# Shaping a nanobody against a halobacterial output domain

The starting design was a nanobody (VHH) of 113 residues, and modelling could not settle how it sat on its target, a halobacterial output domain-containing protein from Haloarchaeobius. All structures and binding outcomes here were computed, not measured.

Target sequence: MHEDEHTESKATVQRQFDFEGIDPSMAVVQTLAEATEQPPLQVETLFDYIDPDALDTLLRSSGHGDFEPVTSVVFSIEERTVTVGCDGFVVVAGP

Starting design: EVQLVESGGGVVQPGGSLRLSCVASRIIPNLGLTAWYRQTPGNQRDWLATIFSSGNALYADSVKGRFTVSRDNAKNTVYLQMNSLRPEDTALYYCRDFKRKYWGQGTLVTVSS

Computed backbone of the complex, before any changes:
């Protein structure tokens, strides 16, 4: 990742993961920890806003290869927007 | 209304080991993503480890290599194996199922010579 500091020092953090090797929910925790510059100490706060088991199931079930029934999930955590793509892309934007 | 029960705490000497249990009540038929925390008086709760439904786990740097989280789906239980315990590990230990926002009473671990 080449960070773009000009996105106002609270820049969008983007990470690419392989969801065969890491759960989508784990990927979100790690990306949020980077975006907040804090350890994943506040894991409970993340999961007050989204069910991690539902997220993992939804994103992994879209690997059929027919059409793309689910391409991404977008949700808000406090003042941040999180996007998780079925292709392994995780974006945390804001505030 | 307590839906998770922590147990297994006690008094242990430095370098010792303890295994904590987090058991779901019958209202939660299957534990999902579960995390362990601890708290000392006057301080915030510290996250220690999270185990995902897949069995994959994340650990805080302070306990990585000493603590292991695991799950036994047949018993609807999550465990925290704590090895090489130190006096600074003295705390109330809590587990939390992420579908519920409840905290239990915790289980006390005291590490002292």
């Amino acid at each position: 990742m080449h960070e773009d500091e000009h996105t106002e020092s609270k820049a969008t953090v983007q990470r690419q993961f392989d969801f065969e090797g890491i759960d989508p929910s784990m990927a979100v925790v790690q990306t949020l920890a980077e975006a907040t510059e804090q350890p994943p100490l506040q894991v409970e706060t993340l999961f007050d806003y989204i069910d991690p088991d539902a997220l993992d199931t939804l994103l992994r079930s879209s690997g059929h290869g027919d059409f793309e029934p689910v391409t991404s999930v977008v949700f808000s955590i406090e003042e941040r927007t999180v996007t998780v793509g079925c292709d392994g892309f995780v974006v945390v934007a804001g505030p | 209304e307590v839906q998770l029960v922590e147990s297994g705490g006690g008094v242990v000497q430095p370098g010792g080991s303890l295994r904590l249990s987090c058991v779901a009540s019958r209202i939660i038929p299957n534990l999902g993503l579960t995390a362990w925390y601890r708290q000392t008086p006057g301080n915030q709760r510290d996250w220690l480890a999270t185990i995902f439904s897949s069995g994959n786990a994340l650990y805080a740097d302070s306990v990585k290599g000493r603590f292991t989280v695991s799950r036994d789906n047949a018993k609807n239980t999550v465990y925290l194996q704590m090895n090489s315990l130190r006096p600074e590990d003295t705390a109330l230990y809590y587990c939390r199922d992420f579908k519920r926002k409840y905290w239990g009473q915790g289980t006390l671990v005291t590490v002292s010579s």

Residues are numbered sequentially along each chain, not by an antibody scheme. Each variant was built on the running best, initially the starting design, and compared with it.

## The binding loops: CDR1, CDR2 and CDR3

Binding after F52→P was predicted to be weaker. Proline removed an aromatic ring from CDR2 and restricted its backbone. Either could have mattered, but neither design docked reliably enough to tell.

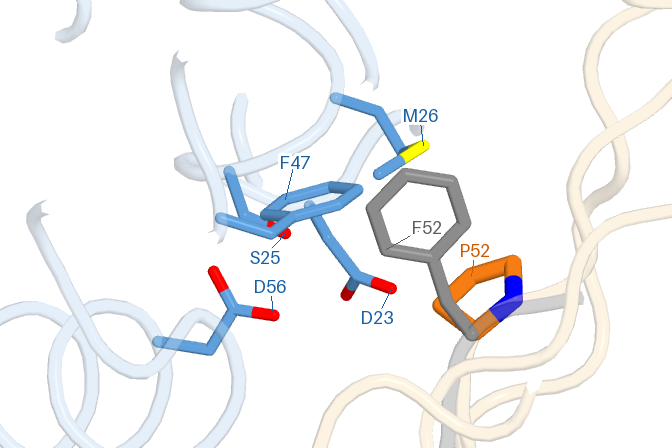
F52→P, with the old side chain gray, the new one orange, and target D23, S25, M26, F47 and D56 blue. These views use one predicted model apiece and draw its polar contacts as dashes; only those that persist from model to model count as bonds in the text.

When L33→G was assessed, the binder underperformed the running best in the prediction. Glycine stripped a hydrophobic side chain from CDR1 and may have loosened the loop, though the pose remained uncertain.

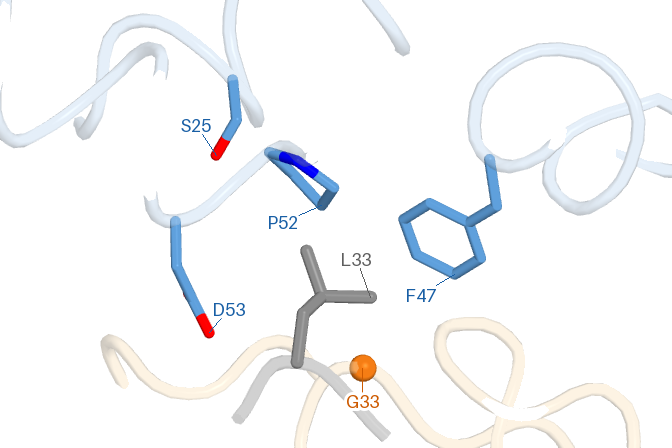
L33→G, with target S25, F47, P52 and D53.

With L33→R + R96→Y + F98→Y, the modelled binder appeared to bind less tightly. CDR1 gained a positive charge, while CDR3 lost one and acquired two tyrosines. No dependable contacts emerged to explain the result.

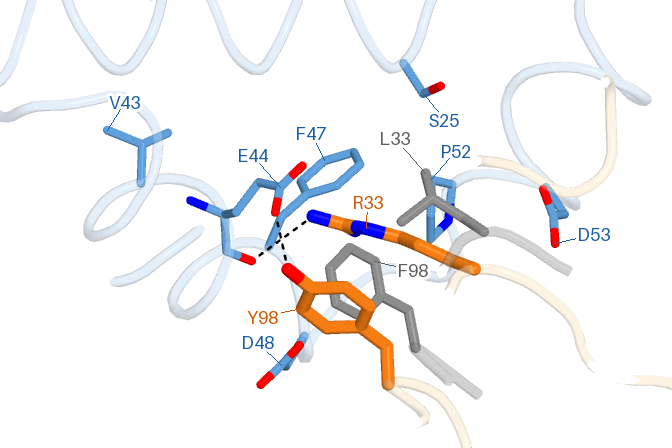
L33→R + F98→Y, with target residues including E44, F47 and D53.

Binding after G32→R + F52→L + S54→T was computed to be weaker. A long, charged side chain entered CDR1, and CDR2 lost a ring and gained a methyl group. Without a trustworthy pose, the cause stayed open.

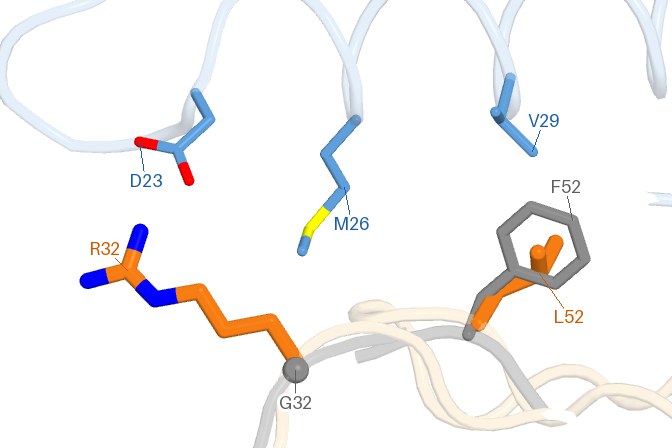
G32→R + F52→L, with the old binder laid onto the new pose beside target D23, M26 and V29.

A57→Y + F98→W + K99→L was assessed next, and was predicted to fall short of the running best. Adding aromatic and hydrophobic surface across CDR2 and CDR3 still left the binder without a definite site.

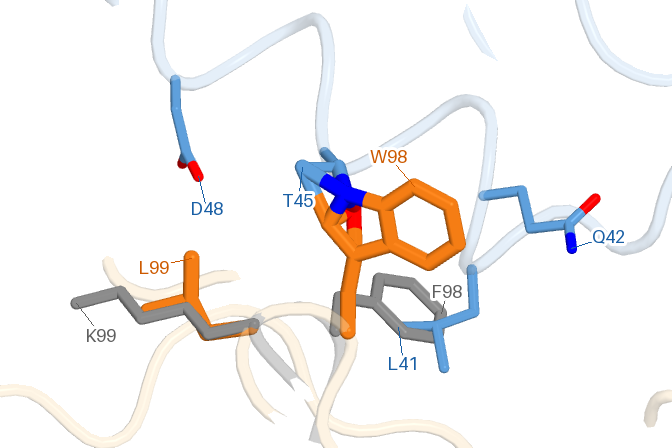
F98→W + K99→L, with the old binder laid onto the new pose beside target L41, Q42, T45 and D48.

With R96→N + K99→R + K101→N, the binder was expected to hold the target less tightly. CDR3 lost two positive charges, which might have reduced attraction to this acidic target, but the placement was too uncertain to support that inference.

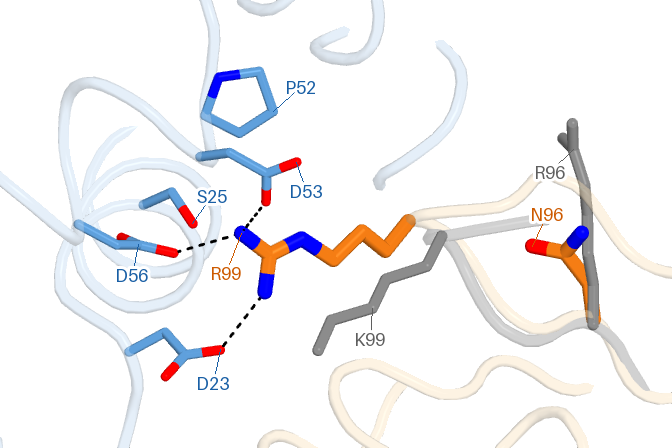
R96→N + K99→R, with the old binder laid onto the new pose beside target D23, S25, P52, D53 and D56.

Predicted binding after F52→L + S53→D + F98→L was weaker. CDR2 and CDR3 each lost a ring, and CDR2 gained a negative charge. Again, there was no reliable interface to interpret.

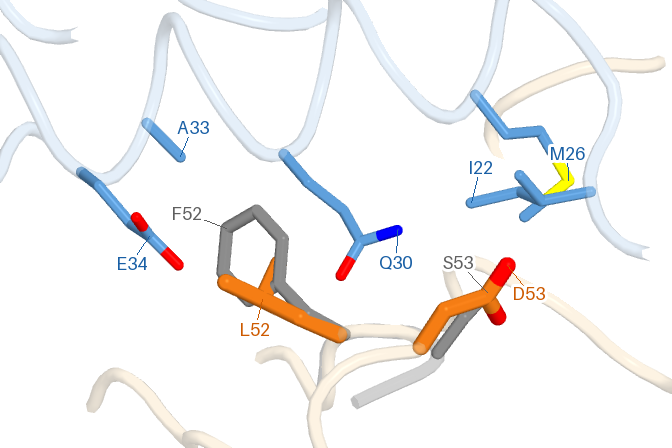
F52→L + S53→D, with the old binder laid onto the new pose beside target I22, M26, Q30, A33 and E34.

Assessed alone, F98→N left the binder predicted to trail the running best. A small polar amide replaced a hydrophobic ring in CDR3, and the pose stayed unresolved. None of the replacements so far was carried forward.

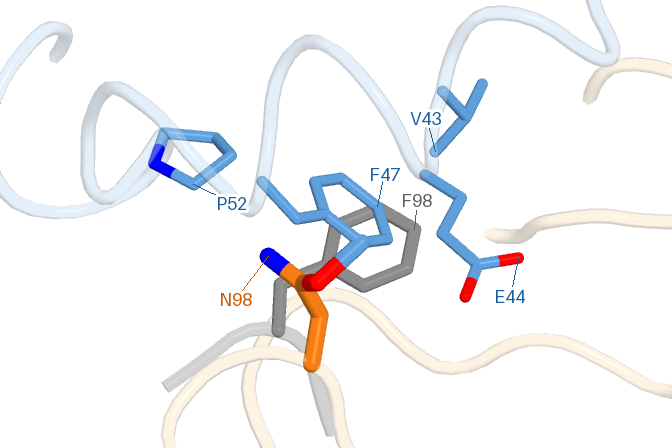
F98→N, with target V43, E44, F47 and P52.

With F52→W, the binder was predicted to bind far more tightly. Where the phenylalanine design had no settled placement, binder W52 now lay against target D23 and M26 and formed a hydrogen bond to target S25.

Tryptophan offers a broader ring system than phenylalanine, plus an NH that can donate a hydrogen bond. That pairing probably suited a patch where a methionine sat beside a serine, since packing buries surface while a hydrogen bond helps fix orientation. This variant became the running best.

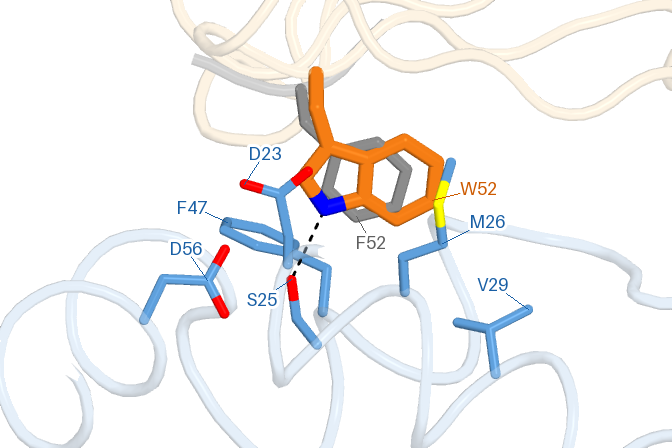
F52→W, with target residues including D23, S25 and M26.

## The loops facing target M26 and D53

Binding after G32→D + A57→G + K101→H was modelled as weaker. Binder G32 had only grazed target D53, and the new aspartate put a negative charge close to that acid. Binder position 57 stayed in light contact with target M26, while position 101 shifted its glancing contact from target F47 to D48. Binder L58 gained packing against target P40. Charge repulsion was a plausible cause of the decline, although no variant isolated it.

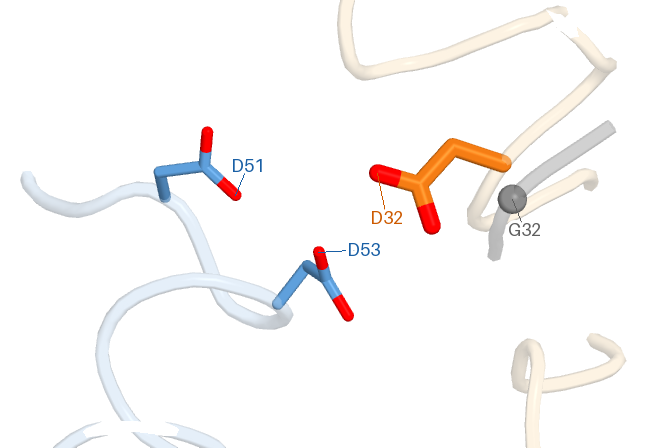
G32→D, with target D51 and D53.

On assessment, G32→L + N56→H + K99→T was predicted to underperform the running best by a wide margin. In CDR2, binder N56 had hydrogen-bonded to target D23 and the backbone of target G21 while resting on target M26. Histidine kept only the packing. Binder L32 pressed against target D53, and binder T99 lost the lysine's faint contacts with target D51 and D53. The missing hydrogen bonds seemed the likeliest cost, but three residues had changed together.

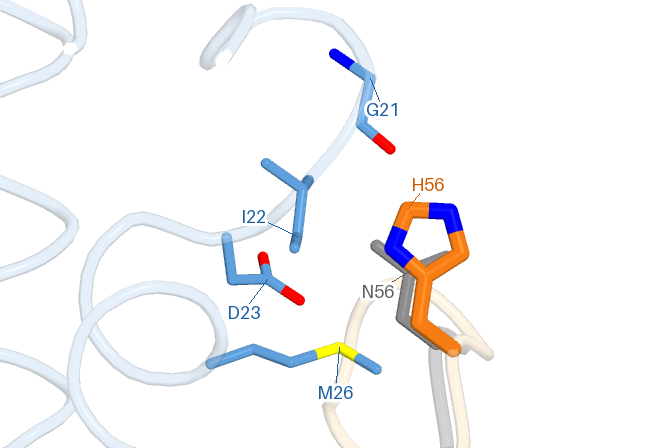
N56→H, with target G21, I22, D23 and M26.

## CDR3 and the surface around target F47

With F98→M, the modelled binder appeared to bind about as tightly. Binder F98 had packed against target F47, D51 and P52, whereas methionine reached target V43, E44 and F47. The flexible hydrophobic chain apparently exchanged one set of contacts for a comparable one. The running best kept F98.

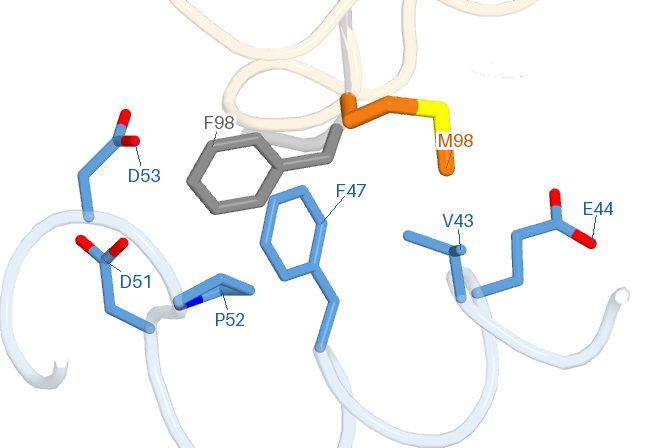
F98→M, with target V43, E44, F47, D51, P52 and D53.

Predicted binding after F98→T was also about the same, and the replacement was not kept. Threonine gave up target D51 and P52 but packed against target E44 and F47. Contact with F47, common to all three side chains, may have mattered more than aromaticity. The earlier asparagine was more polar, but it was also tried without binder W52, so that comparison was indirect.

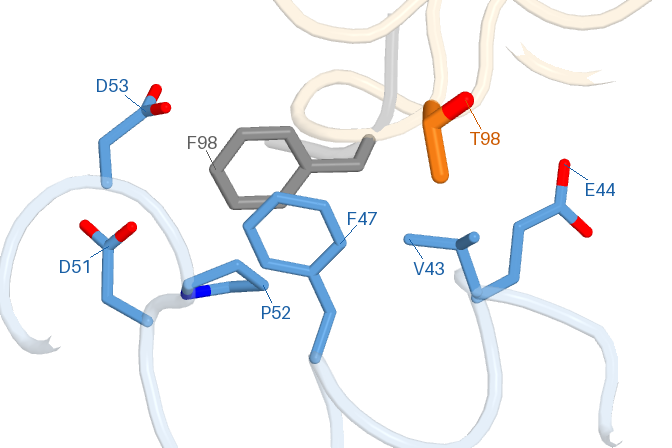
F98→T, with target V43, E44, F47, D51, P52 and D53.

## CDR2 along the target's helices and adjoining loop

When T50→A + S53→K + L58→M was assessed, the binder was predicted to outperform the running best. All three positions kept their partners: binder 50 packed against target V43, binder 53 brushed target D53, and binder 58 lay along target M26, V29 and Q30.

The contacts changed elsewhere. The backbone of binder L33 gained a hydrogen bond to target D53, binder W47 met target V43, and binder F98 reached target I50, while binder Y37 lost its hydrogen bond to target E44. The smaller alanine may have let the surfaces settle together, and lysine may have complemented the target's negative charge, but no single replacement could be credited. All three were carried forward.

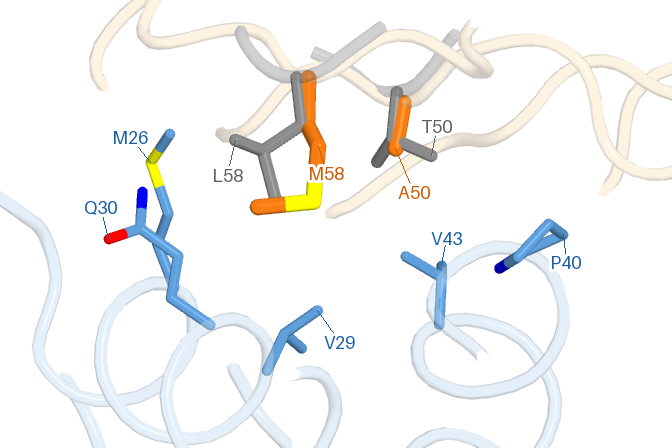
T50→A + L58→M, with target M26, V29, Q30, P40 and V43.

With N56→I, the binder was computed to bind far less tightly, and it could no longer be placed with confidence. Isoleucine is similar in size to asparagine, but its side chain cannot form hydrogen bonds. This suggested that the bonds to target G21 and D23 had helped to position the whole binder.

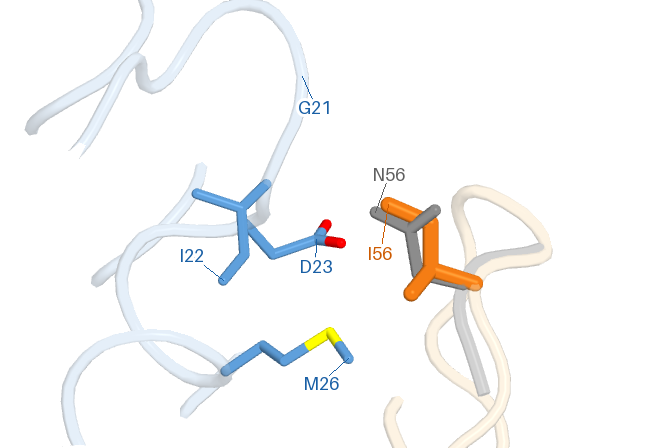
N56→I, with the variant laid onto the earlier design's pose beside target G21, I22, D23 and M26.

Binding after N56→Y was predicted to be far weaker. Tyrosine packed against target I22 and M26 and hydrogen-bonded to target Q30, but the bonds to target G21 and D23 were gone. Binder W47 and A50 also lost their packing against target V43, as did binder F98 against target I50. The bulky ring probably shifted the binder, so that new local contacts came at a cost across the interface.

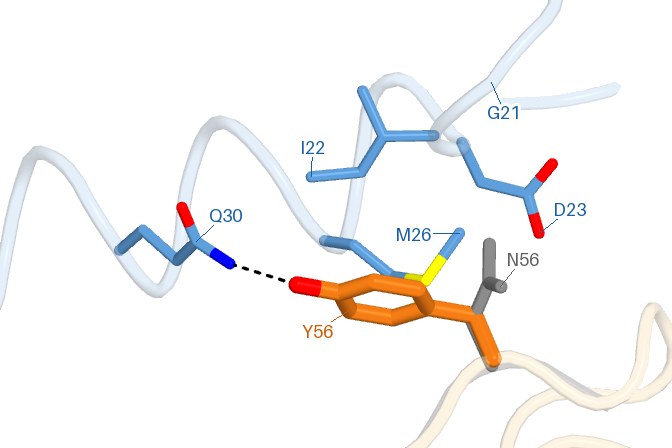
N56→Y, with target G21, I22, D23, M26 and Q30.

## The interface as a whole

The best design overall carried T50→A + F52→W + S53→K + L58→M. It was predicted to bind far better than the starting design, and its interface was modelled with moderate confidence.

Final design: EVQLVESGGGVVQPGGSLRLSCVASRIIPNLGLTAWYRQTPGNQRDWLAAIWKSGNAMYADSVKGRFTVSRDNAKNTVYLQMNSLRPEDTALYYCRDFKRKYWGQGTLVTVSS

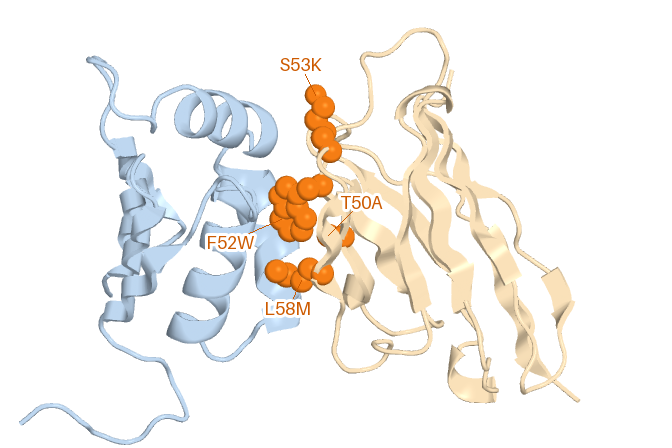
The final complex, with the target pale blue, the binder pale orange, and side chains that differ from the start as orange spheres.

The predictions favored a binder anchored through CDR2 to the target's stretch from G21 to M26. They preferred tryptophan at binder position 52, combining broad packing with a hydrogen bond, and asparagine at 56, a compact amide that bridged target G21 and D23. Binder S54 also bonded to target D23. Alanine at binder 50, lysine at 53 and methionine at 58 were favored as a set.

A second, largely hydrophobic patch completed the modelled interface. Binder L33, A35 and F98 gathered around target F47, while framework W47 covered target P40 and V43, and framework Y37 met target E44. Binder position 98 was tolerant, accepting phenylalanine, methionine or threonine once W52 was present.

The predictions argued against proline at binder position 52 and glycine at 33, both tried in the starting design, and more tentatively against an acid at 32, next to target D53. Most strongly, they disfavored trading the hydrogen bonds of binder N56 for a hydrophobic or bulky side chain.